# Fitting an antibody to a yeast Myb-like domain

How can an antibody cover a hydrophobic patch while satisfying the charges around it? The Myb-like domain of the Saccharomyces cerevisiae RNA polymerase I termination factor poses this problem: its helices display nonpolar side chains beside acidic and basic ones, which are costly to bury without a partner.

Target sequence: KFTPSEENALDQFIEEYMKIRGLDRRQMCERIWSTDGVIRDGFWANISKVLPYRTRSSIYKHIRRKY

Starting antibody Fv: VH: EVQLVESGGGLVQPGGSLRLSCAASGFSFFLYDMNWVRQAPGKGLEWVGEIITNFPSYTTHYAESVKGRFTISRDDSKNSLYLQMNSLKTEDTAVYYCARVSPFDFYPGPNPDYSDPWGQGTTVTVSS VL: DIVMTQTPLSLSVTPGQPASISCKSSQSLLNSEGKTKLNWVLQKPGQSPQRLIYEVSNRDSGVPDRFSGSGSGTDFTLKISRVEAEDVGVYYCMQSLKGLTFGQGTKLEIK

Predicted complex (target, then binder):
């Protein structure tokens, strides 16, 4: 139920995060699916700032489905 | 590569207006808070104001010295930041810089190859 | 408003010798995620400001390891272990918790 604008915002955040961490796509997917989806560097807290009116759970489910 | 390029400066009389632009590239512009900072000749750096990302909208804050006269706006589709300056005074004479601020708090911090530059600045001279 | 106070305002240093600049904030710079938003910025002669240090002690890309930042609470220090000719310029501490507020600047010169 995410709008195209919301999806673009999340995609751009992930691209920016990858630049910040020096990650390629494979490494990014590994982090998203690692140990119950827990990324210890604050990824999920920060991506939640992009769409502050969405629940963290809904963002989490959306990202894991897509990646 | 992250780049910020200011433009729109010039010579203007007191009471006049100018509009400054900052073109951003090499990063996801809409994710970042943006600031204007100025430096009068021979003086230190002085904050002018900020525009904070609150997707889908923005919140602005201004230094008291410019409140009511200056307006910060942005156009995320053009990766551009603007500063509209009205009712200019001689004390507004300065080099104006744009600067980005990350709202994200990662641990540990970014890799060594990631940079966070300032722009080159654009000069505003307010003089009779 | 957060006030940033730097000392000294001017330094004249023999090449190869250390330098130290102090900065005090009028209030805590700690944000809700536990990050202290204290930065050090250098403006070399005729150039735009460039960030050297963010979050107290983290060097920005390309900054030599002779630069180090430290501090806690409201007291912060920038140290240069061995000053070189290219280090001349004006150093500012800058808070980025609430807007951006700068110290008065410290001019570093080679003697």
């Amino acid at each position: 139920k995410f709008t195209p604008s919301e999806e673009n915002a999340l995609d751009q955040f992930i691209e920016e995060y990858m630049k910040i961490r020096g990650l390629d796509r494979r490494q990014m997917c590994e982090r998203i699916w690692s140990t119950d989806g827990v990324i210890r560097d604050g990824f999920w807290a920060n991506i939640s700032k992009v769409l502050p009116y969405r629940t963290r759970s809904s963002i989490y489910k959306h990202i894991r489905r897509k990646y | 590569e992250v780049q910020l390029v200011e433009s729109g400066g010039g010579l203007v009389q007191p009471g006049g207006s100018l509009r400054l632009s900052c073109a951003a590239s090499g990063f996801s512009f809409f994710l970042y808070d943006m600031n204007w900072v100025r430096q009068a000749p021979g003086k230190g750096l002085e904050w002018v104001g900020e525009i904070i990302t609150n997707f889908p909208s923005y919140t602005t804050h201004y230094a008291e010295s410019v409140k009511g006269r200056f307006t910060i706006s942005r156009d995320d589709s053009k990766n551009s930041l603007y500063l509209q300056m009205n009712s200019l005074k001689t004390e507004d004479t300065a080099v104006y810089y744009c600067a980005r601020v990350s709202p994200f708090d990662f641990y540990p911090g970014p890799n060594p190859d990631y940079s966070d530059p300032w722009g080159q600045g654009t000069t505003v001279t307010v003089s009779s | 408003d957060i006030v940033m106070t730097q000392t000294p305002l001017s330094l004249s240093v023999t090449p190869g010798q250390p330098a130290s600049i102090s900065c005090k904030s009028s209030q805590s710079l700690l944000n809700s995620e536990g990050k202290t938003k204290l930065n050090w910025v250098l403006q070399k002669p005729g150039q735009s400001p460039q960030r050297l240090i963010y979050e107290v002690s983290n060097r920005d890309s390309g900054v030599p390891d002779r630069f180090s930042g430290s501090g806690s609470g409201t007291d912060f220090t920038l140290k240069i272990s061995r000053v070189e000719a290219e280090d001349v310029g004006v150093y500012y501490c800058m808070q980025s918790l609430k807007g951006l507020t700068f110290g008065q600047g410290t001019k570093l010169e080679i003697k």

Antibody residues carry a VH or VL label, and numbering runs sequentially along each chain. All structures and effects on binding here are computational predictions, not measurements. Each trial mutates the best design so far, the incumbent.

## Trial 1

What does VH Y107D/VL S96T do? VH Y107 makes a backbone hydrogen bond with target D41, while VL S96 has no stable target contact.

Result: Predicted affinity is about unchanged, and the starting design stays. The VH D107 backbone bonds to target R21 instead, so one contact may simply replace another.

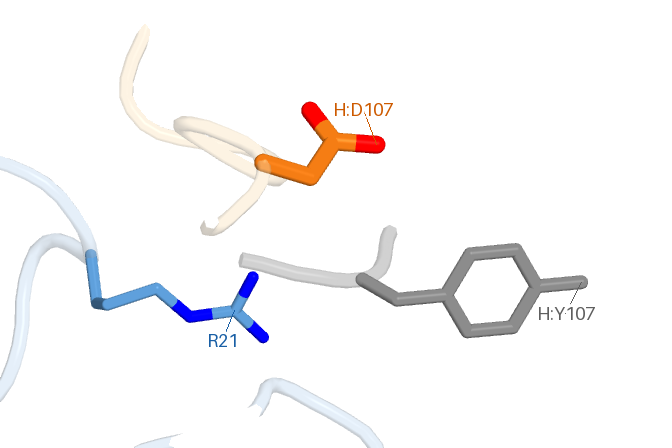
VH Y107D near target R21, with the old binder overlaid on the new pose; old side chains are gray, new ones orange and target residues blue. In every panel, a dashed line is a polar contact in that particular model; some don't hold up in repeat predictions, and the text doesn't count them.

## Trial 2

What about VH Y107N/D113G, which replaces the same tyrosine and an aspartate with no lasting target contact?

Result: Predicted affinity rises, and both mutations are kept. VH N107 only grazes target R21 and D41, while VH F55 gains packing on target E6. These contacts do not reveal which mutation helps.

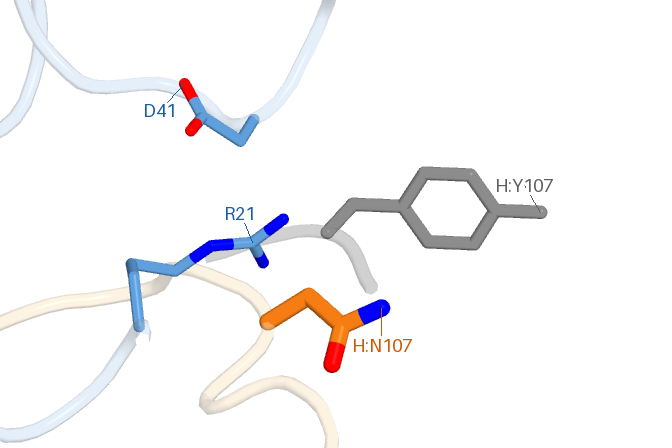
VH Y107N beside target R21 and D41.

## Trial 3

VH F30 rests against target A9 and Q12. What happens with VH F30L?

Result: The modelled interaction gets stronger, making this the incumbent. Leucine keeps both partners, and VH S28 now also packs against target Q12. The smaller side chain probably fits this helix face more comfortably.

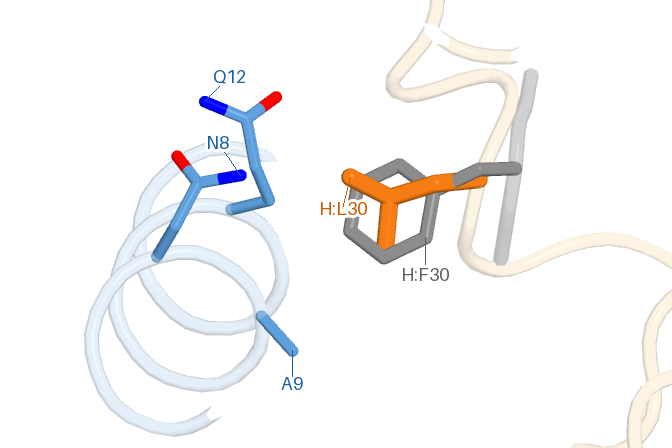
VH F30L with target N8, A9 and Q12.

## Trial 4

VH F55 touches target S5, E6, A9, L51 and Y53, and VL E33 forms a salt bridge with target K49. How does VH F55L/VL E33Q fare?

Result: Predicted affinity falls, so the pair is dropped. Leucine only skims the target, and glutamine holds target K49 by a hydrogen bond. Reduced packing, the lost charge pair or both could be responsible.

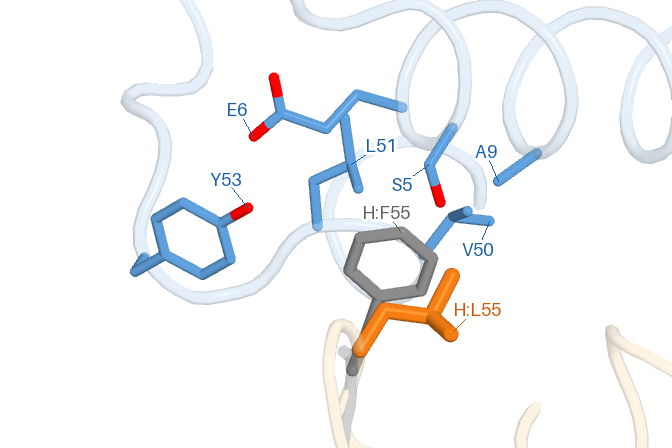
VH F55L with target S5, E6, A9, V50, L51 and Y53.

## Trial 5

VH L31 nestles among target Q12, F13, E16 and V50, and VH Y114 leans on target I20. What follows from VH L31M/Y114N?

Result: The predicted loss is large, and the incumbent stays. The complex cannot be modelled reliably, so the new contacts are unknown. Disturbing both packing sites at once is a plausible cause.

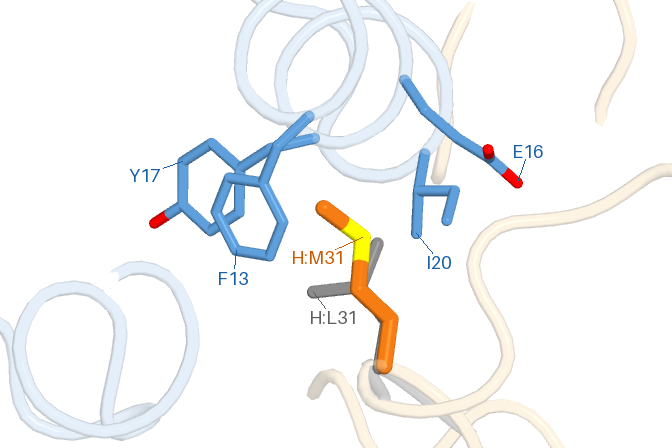
VH L31M with target F13, E16, Y17 and I20, the old binder overlaid on the new pose.

## Trial 6

VH F55 spans the patch around target L51 and Y53, whereas VH N111 just brushes target I20. What does VH F55T/N111Y change?

Result: Predicted affinity holds level, and neither mutation is kept. Threonine loses the patch, but tyrosine lies along target K19 through G22 and makes a backbone bond to I20. New packing may offset what is lost.

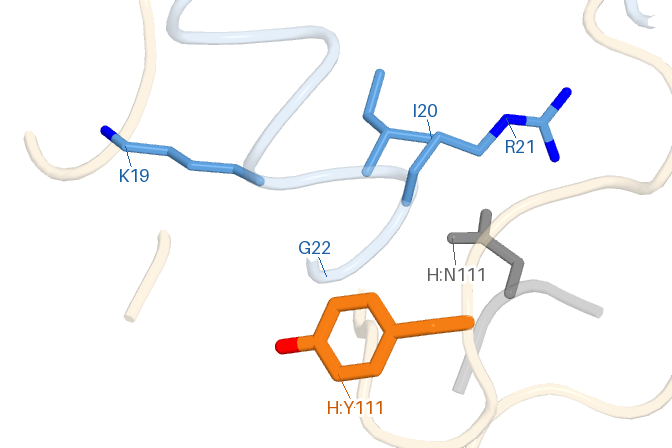
VH N111Y with target K19, I20, R21 and G22.

## Trial 7

What if VH L31I puts an isomer in place of the leucine touching target Q12, F13, E16 and V50?

Result: The modelled interaction is about as strong, so leucine remains. Isoleucine keeps all those partners except V50, suggesting some tolerance for a different branched shape.

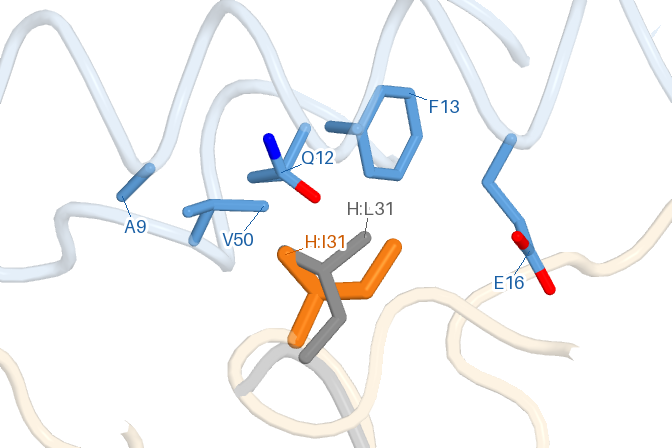
VH L31I with target A9, Q12, F13, E16 and V50.

## Trial 8

Neither VH D33 nor VH G113 consistently touches the target. What comes of VH D33S/G113Y?

Result: There is no clear predicted gain or loss, and the incumbent stands. Tyrosine hydrogen-bonds to target E16 and packs against E16, K19 and I20. Meanwhile VH S28 and VH L31 lose contacts with target Q12, perhaps cancelling the benefit.

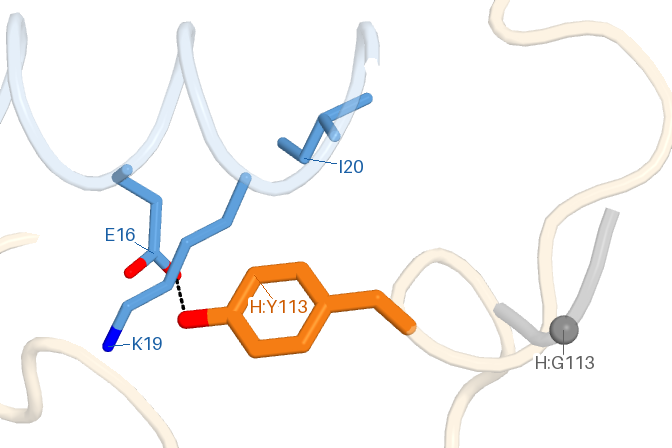
VH G113Y with target E16, K19 and I20, the old binder overlaid on the new pose.

## Trial 9

VH G109 has no regular target partner, and VL E33 pairs with target K49. How does VH G109E/VL E33D compare?

Result: It is expected to be a much weaker binder and is discarded. The salt bridge survives and VH E109 scarcely reaches target R21, but VH S28 loses a hydrogen bond to target E16 and VH F55 leaves target S5 and E6. Replacing a flexible glycine or shortening the acid may shift the fit.

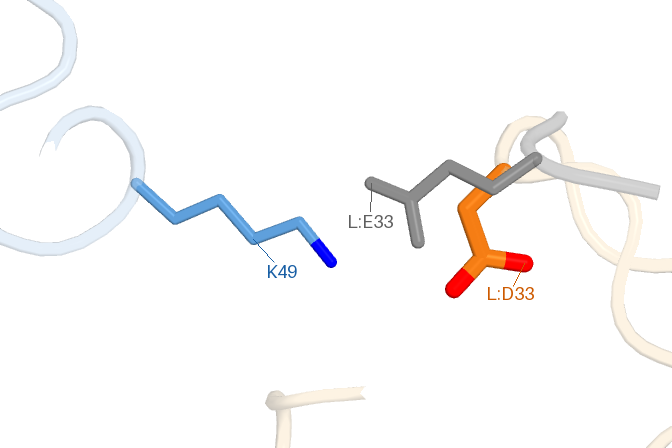
VL E33D beside target K49.

## Trial 10

The VH P103 backbone bonds to target K49, and VH Y114 contacts target I20. What is the effect of VH P103D/Y114K?

Result: Predicted affinity falls sharply, leaving the incumbent in place. No trustworthy bound arrangement emerges. New charges beside nonpolar surface may be costly, and, as in trial 5, the VH Y114 ring is gone.

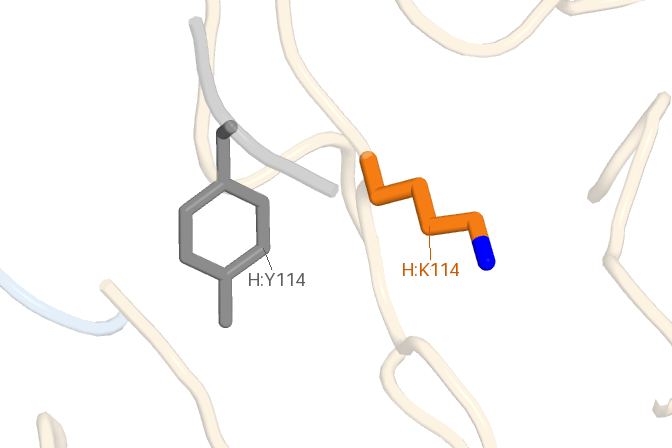
VH Y114K, the old binder overlaid on the new pose, with no target residue near enough to draw.

## Trial 11

What does VH D33S/P103K do, changing the noncontacting aspartate and the proline bonded to target K49?

Result: Predicted affinity hardly moves, and the pair is not kept. Lysine retains the backbone bond and adds contacts with target K49, but salt bridges from VH R100 to target E16 and VH D105 to target K49 disappear. Proline itself seems dispensable here.

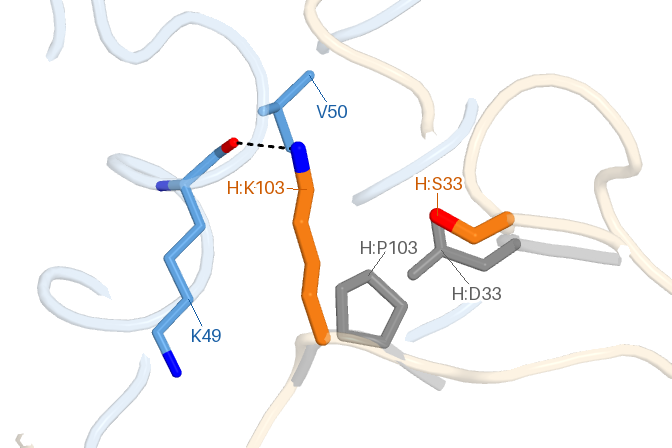
VH D33S/P103K with target K49 and V50.

## Trial 12

VH I52 and VH Y58 lie in CDR-H2 without persistent target contacts. What happens with VH I52T/Y58S?

Result: A predicted gain makes this the incumbent. Neither new residue engages the target, but nearby VH P56 now meets target Y53. The smaller side chains may let the loop settle differently, though their contributions cannot be separated.

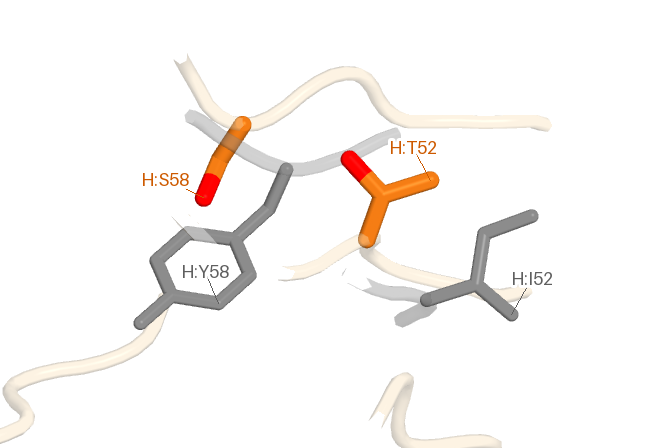
VH I52T/Y58S, with no target residue near enough to draw.

## Trial 13

The VH N107 backbone now bonds to target R21 and D41, while VH D33 still lacks a target partner. How does VH D33A/N107Y fare?

Result: Modelled binding is similar, so the incumbent holds. Tyrosine keeps both bonds and adds packing on target D41 and G42, with no evident net benefit.

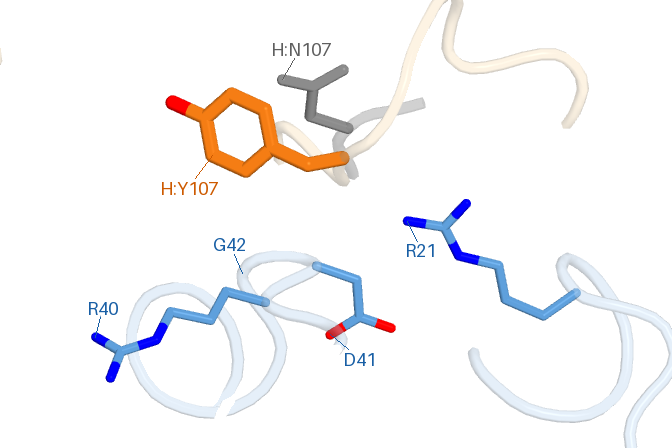
VH N107Y with target R21, R40, D41 and G42.

## Trial 14

And VH N107Y alone, at that same contact with target R21 and D41?

Result: Again predicted affinity is essentially unchanged, and asparagine stays. Tyrosine bonds through its backbone to target R21 and rests on D41. This neutral reversal hints that VH D113G mattered in trial 2, although the surrounding design has since changed.

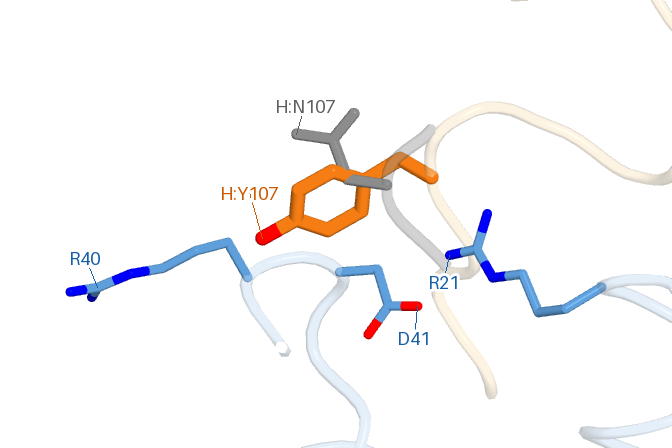
VH N107Y with target R21, R40 and D41.

## Trial 15

What if VH N107D places an acid where asparagine bonds to target R21 and D41?

Result: The variant is expected to bind about equally well and is not adopted. The backbone bond to target R21 persists, with no salt bridge. A position working mainly through its backbone would explain why tyrosine, asparagine and aspartate all serve.

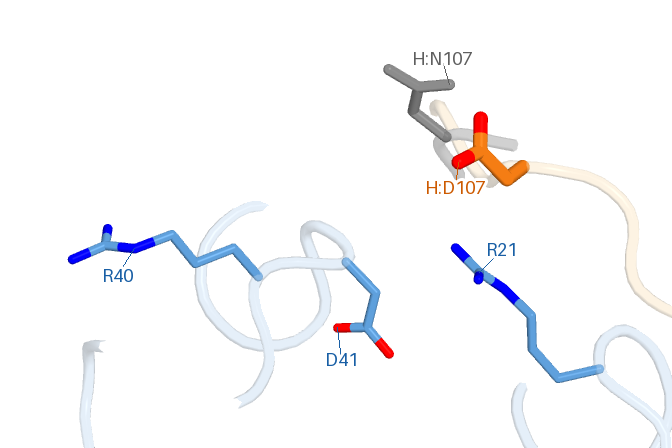
VH N107D with target R21, R40 and D41.

## Trial 16

VH L30 touches target A9 and Q12, and VH F106 sits against target F13, Y17, I20 and N46. What does VH L30Y/F106H bring?

Result: The modelled interaction gets far weaker, and both mutations are rejected. The placement is too uncertain to read contacts. Polar histidine may suit the hydrophobic patch poorly, and tyrosine restores bulk where leucine outperforms phenylalanine.

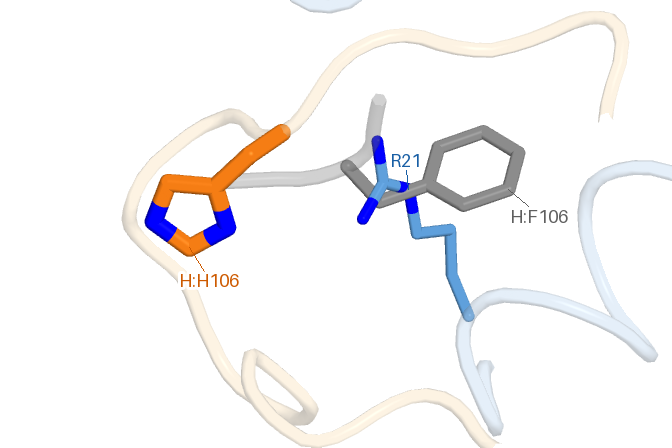
VH F106H with target R21, the old binder overlaid on the new pose.

## Which design comes out best?

The trial 12 design, carrying VH F30L/I52T/Y58S/Y107N/D113G, is expected to be a much stronger binder than the start.

Final sequence: VH: EVQLVESGGGLVQPGGSLRLSCAASGFSFLLYDMNWVRQAPGKGLEWVGEITTNFPSSTTHYAESVKGRFTISRDDSKNSLYLQMNSLKTEDTAVYYCARVSPFDFNPGPNPGYSDPWGQGTTVTVSS VL: DIVMTQTPLSLSVTPGQPASISCKSSQSLLNSEGKTKLNWVLQKPGQSPQRLIYEVSNRDSGVPDRFSGSGSGTDFTLKISRVEAEDVGVYYCMQSLKGLTFGQGTKLEIK

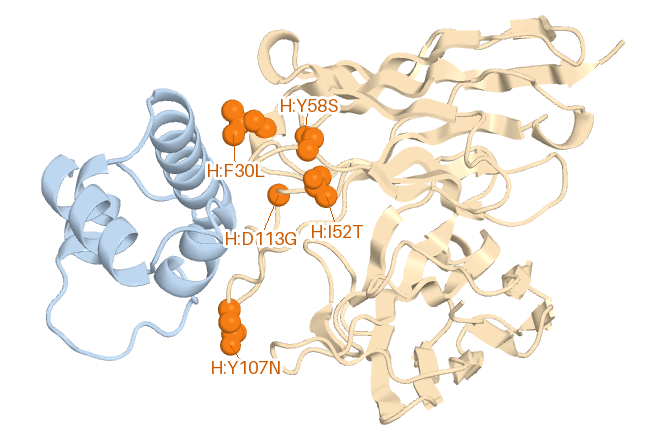
The final complex, with the target pale blue, the binder pale orange and side chains that differ from the start as orange spheres.

## What does this target want from a binder?

The predictions favor a nonpolar core: leucine at VH 30 against target A9 and Q12, leucine or isoleucine at VH 31, and aromatic VH F104 and F106 around target F13. VH F55 covers target L51 and Y53, and VH Y114 covers target I20.

Polar partners surround this core. VH S28, Y32, R100 and Y114 meet target E16, and VL E33 pairs with target K49. Most of these assignments rest on modelled contacts or paired mutations rather than single changes. VH 107 is permissive, and small polar residues at VH 52 and 58 are favored together.

The predictions argue against polar replacements for VH F106 or Y114, changes to VL E33 and an acid at VH 109, although each appears only alongside another mutation. Extra contacts at the rim do not reliably raise predicted affinity.